Biochemist: The target is a methyltransferase domain-containing protein from Actinomycetota: MAETEGTRTFAVAGTTYDSFMGRYSVPLAALFADAAGVTTGRQAVDVGCGPGALTTVLVERLGADAVLACDPSPSFVQECSARLPGVAVREGRAEELPFADDVADLALAQLVLHFVSDAHRAAQEMARVVRPGGTVAACVWDFANGM

The starting antibody Fv is: VH: QVQLQESGAELVRPGASVKLSCKASGYSFTRSTINWVKQRPGQGLEWIGNILVIIDDTNYNQKFKDKATLTVDKSSNTAYIQLSSPTSEDSAVYYCTRFSSSNFYWGQGTTLTVSA VL: DIQLTQSPALMSASPGEKVTMTCSASSSVYYMYWYQQKPRSSPKPWIYLTSKLASGVPARFSGSGSGTSYSLTISSMEAEDAATYYCQQFLLDILTFGGGTKLELK

Backbone model:
Amino acid sequence: MAETEGTRTFAVAGTTYDSFMGRYSVPLAALFADAAGVTTGRQAVDVGCGPGALTTVLVERLGADAVLACDPSPSFVQECSARLPGVAVREGRAEELPFADDVADLALAQLVLHFVSDAHRAAQEMARVVRPGGTVAACVWDFANGM
Amino acid sequence: QVQLQESGAELVRPGASVKLSCKASGYSFTRSTINWVKQRPGQGLEWIGNILVIIDDTNYNQKFKDKATLTVDKSSNTAYIQLSSPTSEDSAVYYCTRFSSSNFYWGQGTTLTVSA
Amino acid sequence: DIQLTQSPALMSASPGEKVTMTCSASSSVYYMYWYQQKPRSSPKPWIYLTSKLASGVPARFSGSGSGTSYSLTISSMEAEDAATYYCQQFLLDILTFGGGTKLELK
Repeated sequence: MAETEGTRTFAVAGTTYDSFMGRYSVPLAALFADAAGVTTGRQAVDVGCGPGALTTVLVERLGADAVLACDPSPSFVQECSARLPGVAVREGRAEELPFADDVADLALAQLVLHFVSDAHRAAQEMARVVRPGGTVAACVWDFANGM
Repeated sequence: QVQLQESGAELVRPGASVKLSCKASGYSFTRSTINWVKQRPGQGLEWIGNILVIIDDTNYNQKFKDKATLTVDKSSNTAYIQLSSPTSEDSAVYYCTRFSSSNFYWGQGTTLTVSA
Repeated sequence: DIQLTQSPALMSASPGEKVTMTCSASSSVYYMYWYQQKPRSSPKPWIYLTSKLASGVPARFSGSGSGTSYSLTISSMEAEDAATYYCQQFLLDILTFGGGTKLELK
């Protein structure tokens, strides 16, 4: 069930996506981008970008100059940056995003919020970097089904 | 798709400041990352620096930190490189380039000749 | 700072010959990009993400490598392939170019 609260939308339940983990991150990223409303003309922040699966999809849809990304892992920052040279990729935790207020129209976190120490703080940061009227979206695993 | 058009060839005297331009046609140039590259005759490519406009960040190759100043005029959708106190070593072709999707797109280059 | 060393600096090949040129990085990188440049022209994207051909690049070209060692291969030299080829890496907003390999038709 998606919850919408002004600048915020939660992603689809994880059971449908468990079989994509690891091997199909790019197909999952395309579905997530569709659900989050990633359309031409918008700017996006990819929170917890990893090696760049969702980042790549965002670049394909929006252009590299409309995409920012971050990850707490220096090695993922380097890999994502090298894969997508036009994207500003920065080291940072979801709880303290390395971007200014209102820098984007969308903030997306694909399968990241399970790994943050303070998901509420992360959501606040995602809302902070998104302009009023923008969208905050997350795609999370549904572990409640005994996965 | 962005096209990059650079200013025409320039002939300048040593010490006369010079400013070269790179104008984009296409979307969101004012939010783009623009790189500048120098190529002396018969030589390889040297990265000068870039501007990441969306986050207001500018990076320079240390070799060019005191030579080049990179700016963007958002109202005219134009990036600039200004070269201070040019010498004959600054005679080169200057390219602007931008990453889009999977490739870097390059302007046609501007030839700068600094007379001896 | 990552340095890219291309070898050889200059080479010649006859039509039909297999051509291989290399790009060596001073430390591990994730991807390599290659450009073709002909006289009085801007560099043209040729190979991206190590092994993917840019639009319009003939299938006789290929790229490979990982870590510190990368190569560009032409399976069968054509006259139009005579050019200078540059490797390039991008890491944390910094571009680095190799010195180039000039490929001449013999």

Structural biologist: All the structures and binding outcomes we discuss are computed predictions, not measurements.

Biochemist: Numbering runs sequentially along each chain, with H: and L: for the heavy and light chains and no prefix for the target. H:Leu52 rests on Ala88, and H:Ile54 on Leu68. Would H:Leu52Val/H:Ile54Val bind less well than the starting design?

Structural biologist: No, it is predicted to bind better, and becomes the best design so far. Both valines only graze the target, while H:Ile55 gains Arg90 and the light chain adds contacts with Arg83. Smaller side chains may let the Fv settle differently, though some heavy-chain contacts are lost.

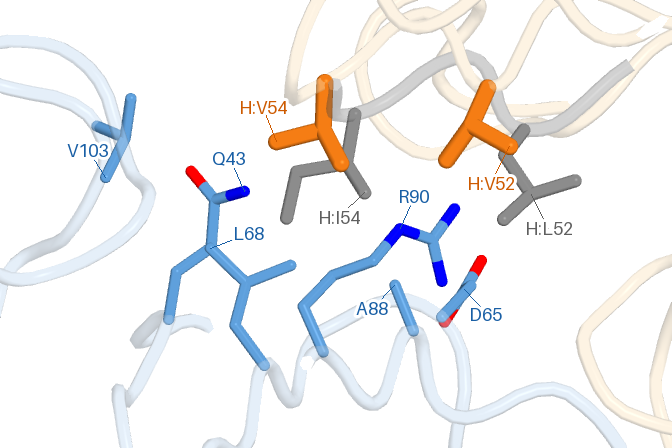
H:Leu52Val/H:Ile54Val near Leu68, Ala88 and Arg90, with old side chains gray, new ones orange and target residues blue. Here and below, any dashes link polar atoms that lie close in one sampled model; the discussion ignores those that don't recur across predictions.

Biochemist: H:Ser100 has no steady partner, and L:Tyr30 lies against Ala82 and Arg83. Gain, loss or no change from H:Ser100Tyr/L:Tyr30Arg?

Structural biologist: A predicted gain, so both carry forward. H:Tyr100 just brushes Asp65, L:Arg30 keeps the old partners, and L:Tyr31 loses Arg83. These contacts don't explain the improvement.

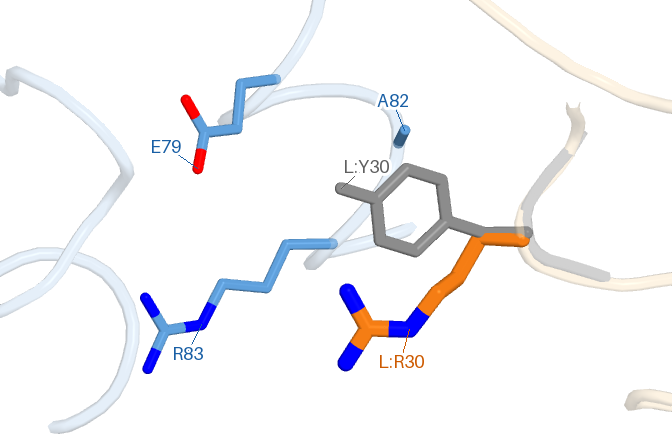
L:Tyr30Arg beside Glu79, Ala82 and Arg83.

Biochemist: L:Tyr31 sits on Pro85, and L:Asp93 forms a salt bridge with Arg90. If we make L:Tyr31Glu/L:Asp93Glu, do we lose affinity?

Structural biologist: Yes, predicted affinity falls. The Fv binds in a different pose, with L:Glu31 pairing with Arg131 and L:Glu93 touching Leu68 while still bridging to Arg90. The added charge may favor a poorer overall fit.

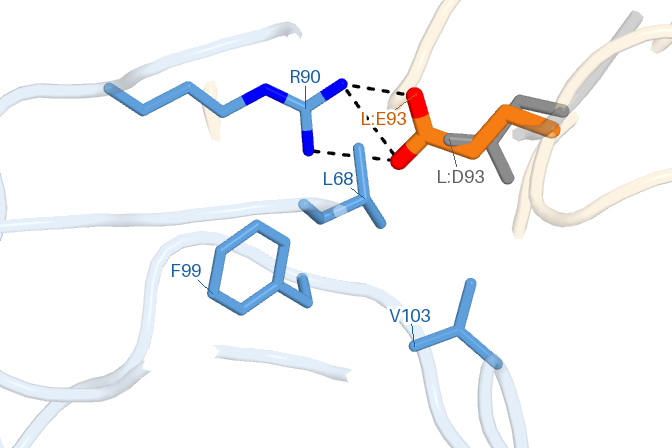
L:Asp93Glu near Leu68 and Arg90, with the earlier binder superposed on the new pose.

Biochemist: H:Asp57 also pairs with Arg90. L:Leu92 nestles against Val77 and Ser81, its backbone hydrogen-bonded to Ser81. True or false: H:Asp57Asn/L:Leu92Ile strengthens binding.

Structural biologist: False; modelled binding gets far weaker, and no reliable pose emerges. Asparagine removes a charge facing Arg90, and isoleucine branches closer to the backbone. Either could be responsible.

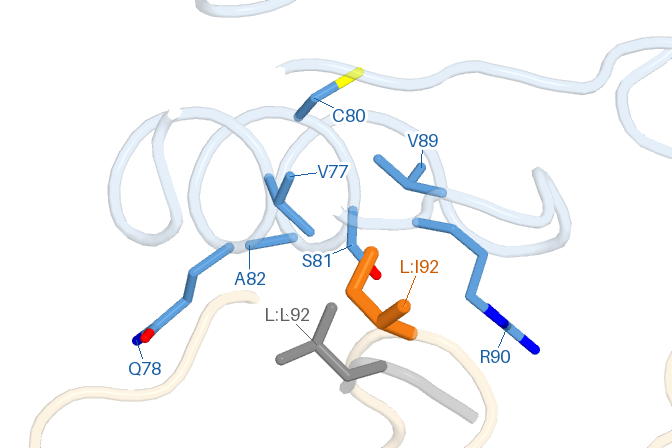
L:Leu92Ile near Val77 and Ser81, superposed on the earlier design's pose.

Biochemist: L:Tyr31Ile/L:Leu92His replaces the ring on Pro85 and that same leucine on Val77 and Ser81. True or false: binding differs very little from the best design so far.

Structural biologist: False; predicted binding deteriorates sharply. L:Ile31 still meets Pro85. L:His92 hydrogen-bonds to Ser81 but trades Val77 for Gln78, and L:Leu91 loses Gln78 and Ser81. Disturbed packing along this target helix is a plausible cause.

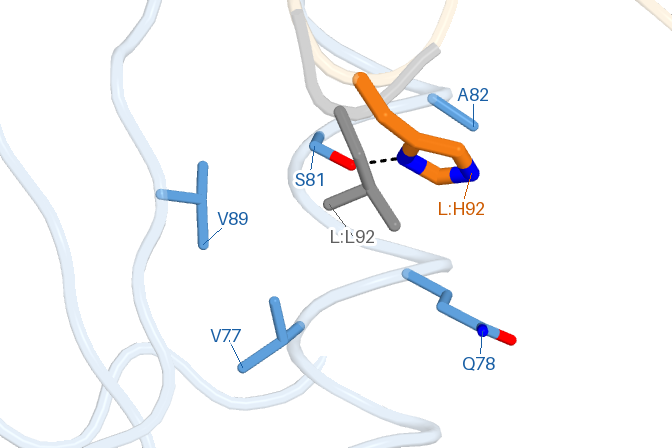
L:Leu92His beside Val77, Gln78 and Ser81.

Biochemist: H:Tyr100 skims Asp65, and L:Asp93 pairs with Arg90. Would the H:Tyr100Trp/L:Asp93Val variant bind less well?

Structural biologist: Yes, far less well in the prediction, with no dependable pose. Valine cannot form the salt bridge, which I suspect matters most, though the bulkier tryptophan may contribute.

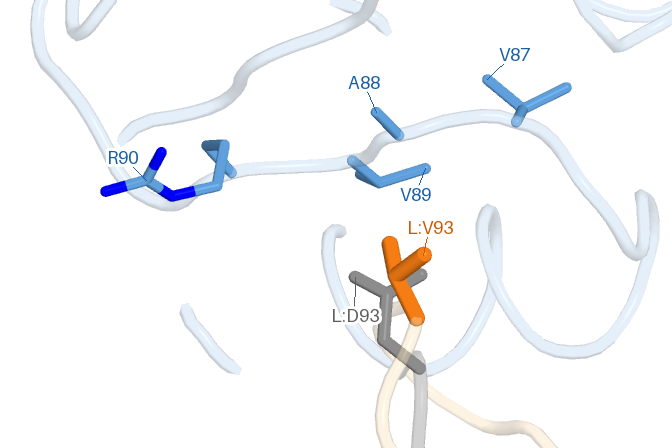
L:Asp93Val near Ala88, Val89 and Arg90.

Biochemist: Back to H:Asp57 on Arg90 and L:Tyr31 on Pro85. Gain, loss or no change from H:Asp57Ala/L:Tyr31Arg?

Structural biologist: A large predicted loss, and the Fv cannot be placed with confidence. Again an acid facing Arg90 is gone, and arginine may also suit the proline surface poorly.

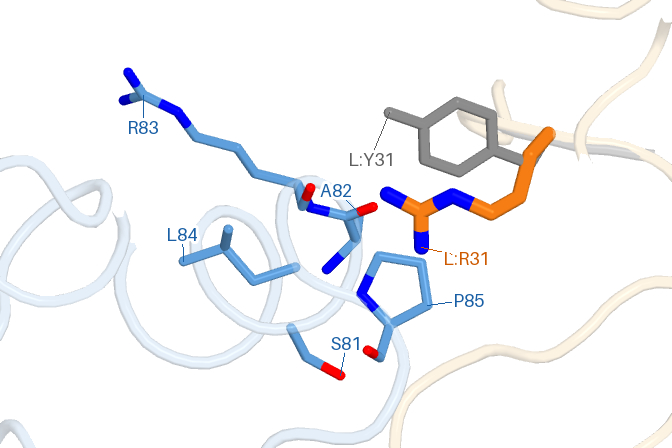
L:Tyr31Arg near Arg83 and Pro85, superposed on the earlier design's pose.

Biochemist: H:Val53 makes no lasting contact, while H:Asp57 has its Arg90 bridge. If we make H:Val53Ile/H:Asp57Glu, do we lose affinity?

Structural biologist: No, we are predicted to gain it, and this becomes the best design so far. H:Glu57 keeps the bridge, H:Ile53 still has no steady partner, and H:Val54 now settles against Leu68. The longer acid may give the loop more freedom, or isoleucine may reshape it from within.

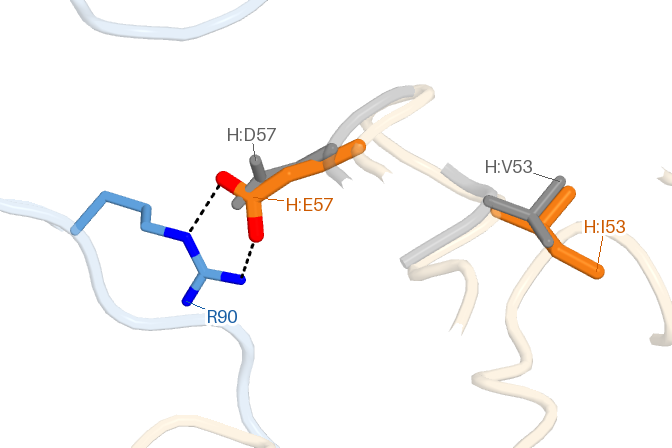
H:Val53Ile/H:Asp57Glu shown with Arg90.

Biochemist: So H:Val54 touches Leu68, while H:Ser101 has no stable contact. True or false: H:Val54Arg/H:Ser101Asn strengthens binding.

Structural biologist: False; computed binding is essentially unchanged, so neither is kept. H:Arg54 hydrogen-bonds to the backbones of Ala64, Asp65 and Gly86 and lies against Asp65, Leu68 and Ala88; H:Asn101 finds no partner. The cost of stripping water from arginine may cancel those new bonds.

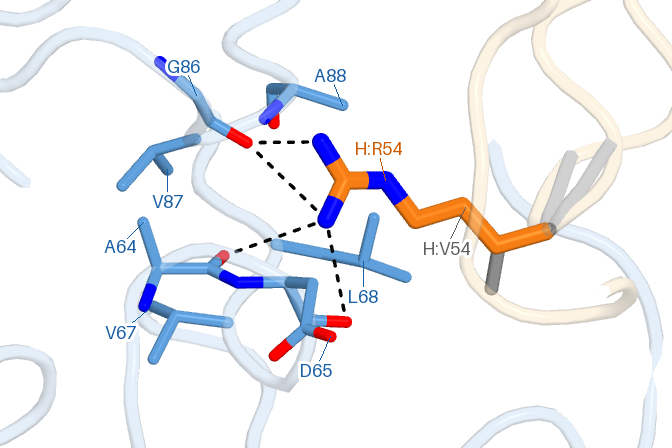
H:Val54Arg among Ala64, Asp65, Leu68, Gly86 and Ala88.

Biochemist: H:Ser28 has no consistent contact, and L:Leu92 covers Val77 and Ser81. True or false: H:Ser28Asn/L:Leu92Asp changes binding very little.

Structural biologist: False; modelled binding deteriorates greatly. H:Asn28 stays unengaged, L:Asp92 hardly reaches Gln78 and Ser81, and L:Leu91 loses both. A short, charged side chain probably cannot replace leucine's nonpolar packing.

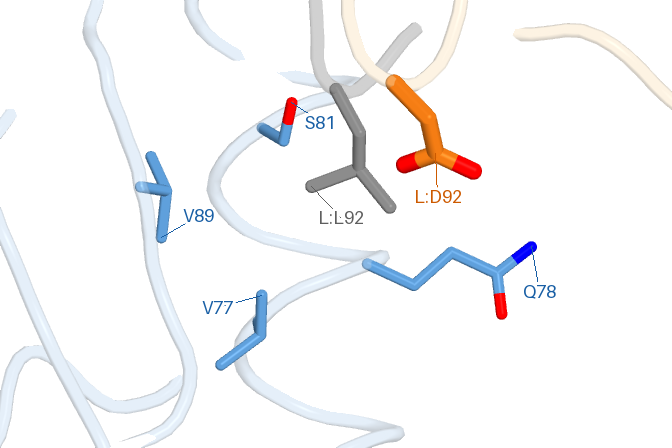
L:Leu92Asp near Val77, Gln78 and Ser81.

Biochemist: H:Ile55 leans on Arg90 and the target's Phe99, and L:Phe90 covers Pro85 and Gly86. Would H:Ile55Trp/L:Phe90Thr bind less well?

Structural biologist: Yes, it is expected to bind much less well. The pose shifts: H:Trp55 adds Ala88 and a hydrogen bond to the Pro98 backbone, but L:Thr90 keeps only Pro85, L:Tyr31 leaves that proline and L:Leu91 leaves Ser81. The heavy chain's gains may come at the light chain's expense.

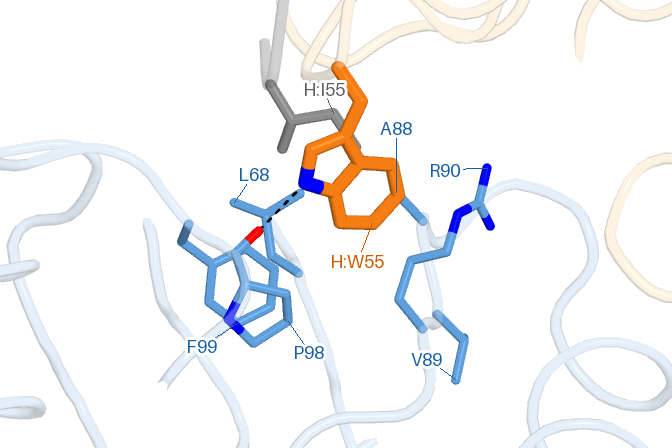
H:Ile55Trp beside Ala88, Arg90, Pro98 and the target's Phe99.

Biochemist: H:Arg31 lies along Gln43 and Asp65, and H:Glu57 pairs with Arg90. Gain, loss or no change from H:Arg31Leu/H:Glu57Trp?

Structural biologist: A large computed loss, without a trustworthy pose. Removing the acid is a likely cause, though leucine also seems ill-suited to the polar neighbors of H:Arg31.

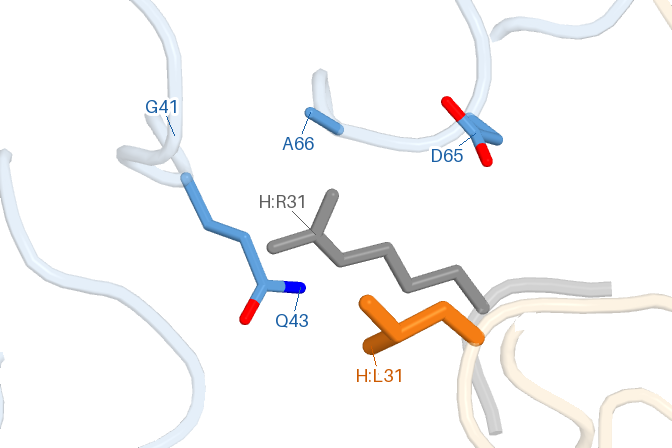
H:Arg31Leu near Gln43 and Asp65, superposed on the earlier design's pose.

Biochemist: L:Arg30 touches Ala82 and Arg83, close to the latter's positive charge, and L:Phe90 sits over Pro85 and Gly86. If we make L:Arg30Phe/L:Phe90Leu, do we lose affinity?

Structural biologist: No, predicted affinity stays about the same, and the variant is not adopted. L:Phe30 keeps both partners, while L:Leu90 retains only Pro85. Relief of charge repulsion might offset the lost packing, or both substitutions may be neutral.

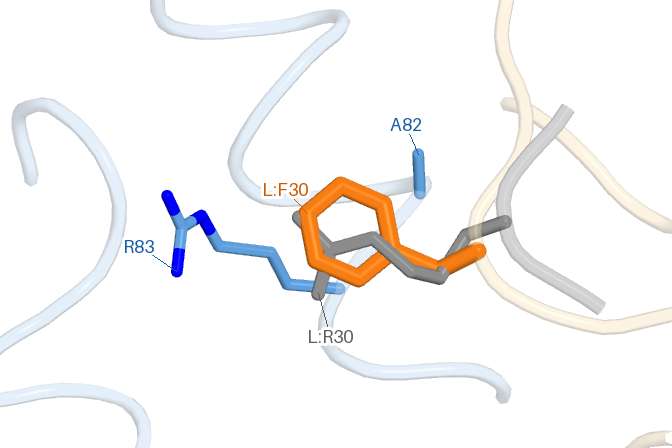
L:Arg30Phe beside Ala82 and Arg83.

Biochemist: Take L:Arg30 on Ala82 and Arg83 again, with L:Leu91, which spans Gln78, Ser81 and Ala82. True or false: L:Arg30Glu/L:Leu91Glu strengthens binding.

Structural biologist: False; predicted binding gets weaker. L:Glu30 touches only Ala82 and forms no bridge with Arg83. L:Glu91 hydrogen-bonds to Gln78 and keeps Ala82, but both it and L:Leu92 lose their packing against Ser81. This helix face seems to prefer nonpolar cover to added acids.

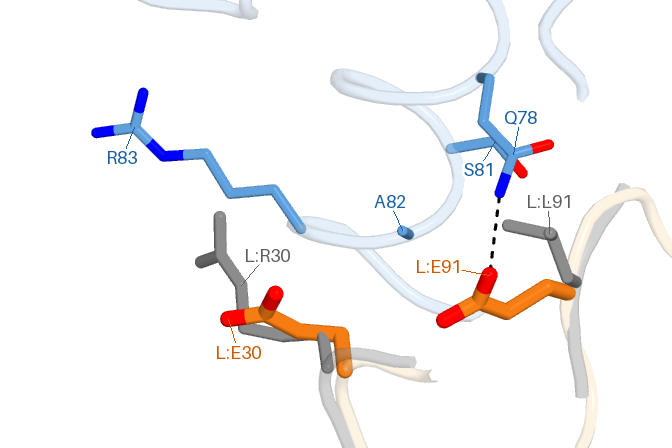
L:Arg30Glu/L:Leu91Glu along Gln78, Ser81, Ala82 and Arg83.

Biochemist: H:Phe99 and L:Phe90 both press against Pro85 and Gly86. True or false: H:Phe99Val/L:Phe90Ile changes binding very little.

Structural biologist: False; computed binding deteriorates severely. H:Val99 keeps both partners, but L:Ile90 only grazes Ala82 and Pro85, and L:Tyr31 and L:Leu91 lose contacts too. Two smaller side chains probably cannot enclose this loop as the rings do.

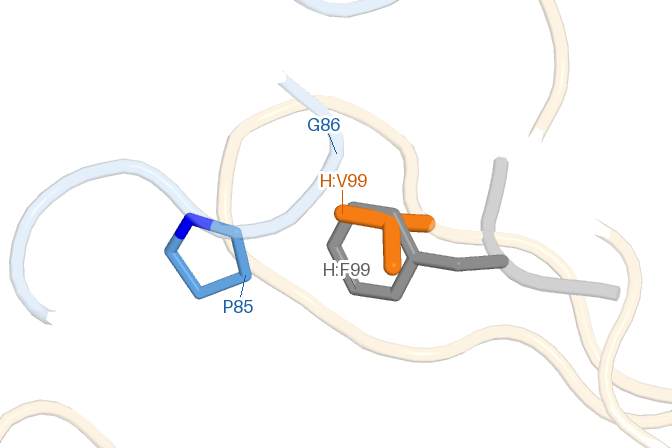
H:Phe99Val beside Pro85 and Gly86.

Biochemist: With L:Arg30 on Ala82 and Arg83, and L:Leu92 on Val77 and Ser81, would L:Arg30Gln/L:Leu92Tyr bind less well?

Structural biologist: Yes, less well by the prediction. L:Gln30 keeps only Ala82, L:Tyr92 moves to Gln78 without the Ser81 hydrogen bond, and L:Phe90 and L:Leu91 lose some packing. Tyrosine may be too bulky for leucine's niche.

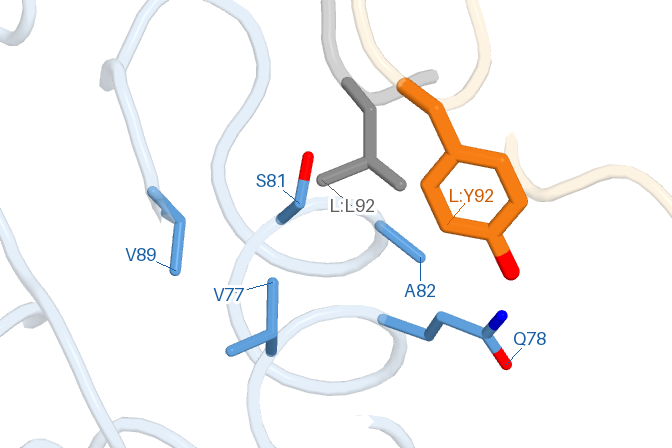
L:Leu92Tyr near Val77, Gln78 and Ser81.

Biochemist: H:Val52 lightly brushes Ala88 and Arg90, and H:Glu57 bridges to Arg90. Gain, loss or no change from H:Val52Met/H:Glu57Tyr?

Structural biologist: A large predicted loss, with no settled pose. Every variant lacking an acid at H:57 behaves this way, which points to the salt bridge, although each carries a second substitution.

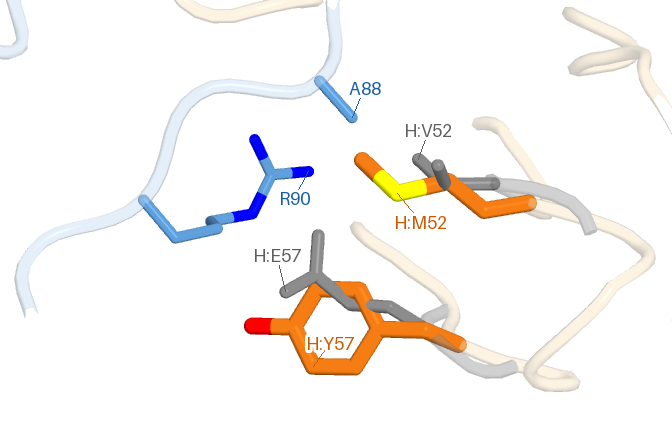
H:Val52Met/H:Glu57Tyr near Ala88 and Arg90, superposed on the earlier design's pose.

Biochemist: Which design is best overall?

Structural biologist: The one carrying H:Leu52Val/H:Val53Ile/H:Ile54Val/H:Asp57Glu/H:Ser100Tyr/L:Tyr30Arg. It is predicted to bind far better than the start, with a confidently modelled interface. Its sequence is: VH: QVQLQESGAELVRPGASVKLSCKASGYSFTRSTINWVKQRPGQGLEWIGNIVIVIDETNYNQKFKDKATLTVDKSSNTAYIQLSSPTSEDSAVYYCTRFYSSNFYWGQGTTLTVSA VL: DIQLTQSPALMSASPGEKVTMTCSASSSVRYMYWYQQKPRSSPKPWIYLTSKLASGVPARFSGSGSGTSYSLTISSMEAEDAATYYCQQFLLDILTFGGGTKLELK

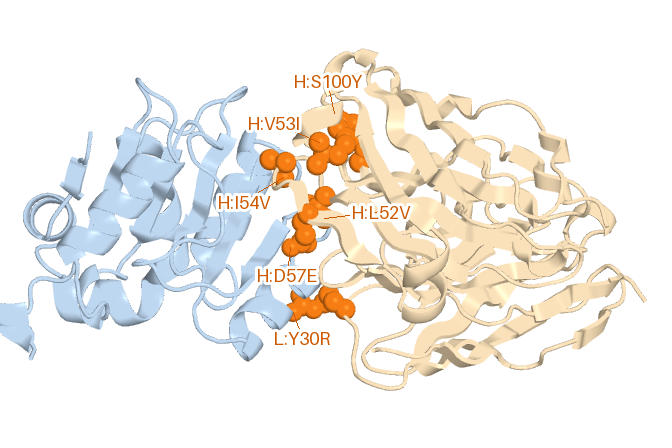
The final complex, with the target pale blue, the binder pale orange and side chains that differ from the start as orange spheres.

Biochemist: What does this target want from a binder?

Structural biologist: The predictions favor three features, with the caveat that substitutions come in pairs, so individual roles are inferred. First, Arg90 is best met by acids, H:Glu57 and L:Asp93, with the nonpolar H:Ile55 alongside. Second, the Pro85–Gly86 loop suits broad hydrophobic cover from H:Phe99, L:Phe90 and L:Tyr31, though leucine at L:90 is tolerated in one pairing. Third, the helix face from Val77 to Ala82 suits leucines at L:91 and L:92, with the latter's backbone hydrogen-bonded to Ser81. Around these, valines serve well at H:52 and H:54, and both H:54 and L:30 allow some variety.

The predictions argue against removing either acid, replacing L:Leu92, shrinking both phenylalanines together or adding acids against the helix. Extra hydrogen bonds or salt bridges do not by themselves improve predicted binding, especially when existing packing is lost.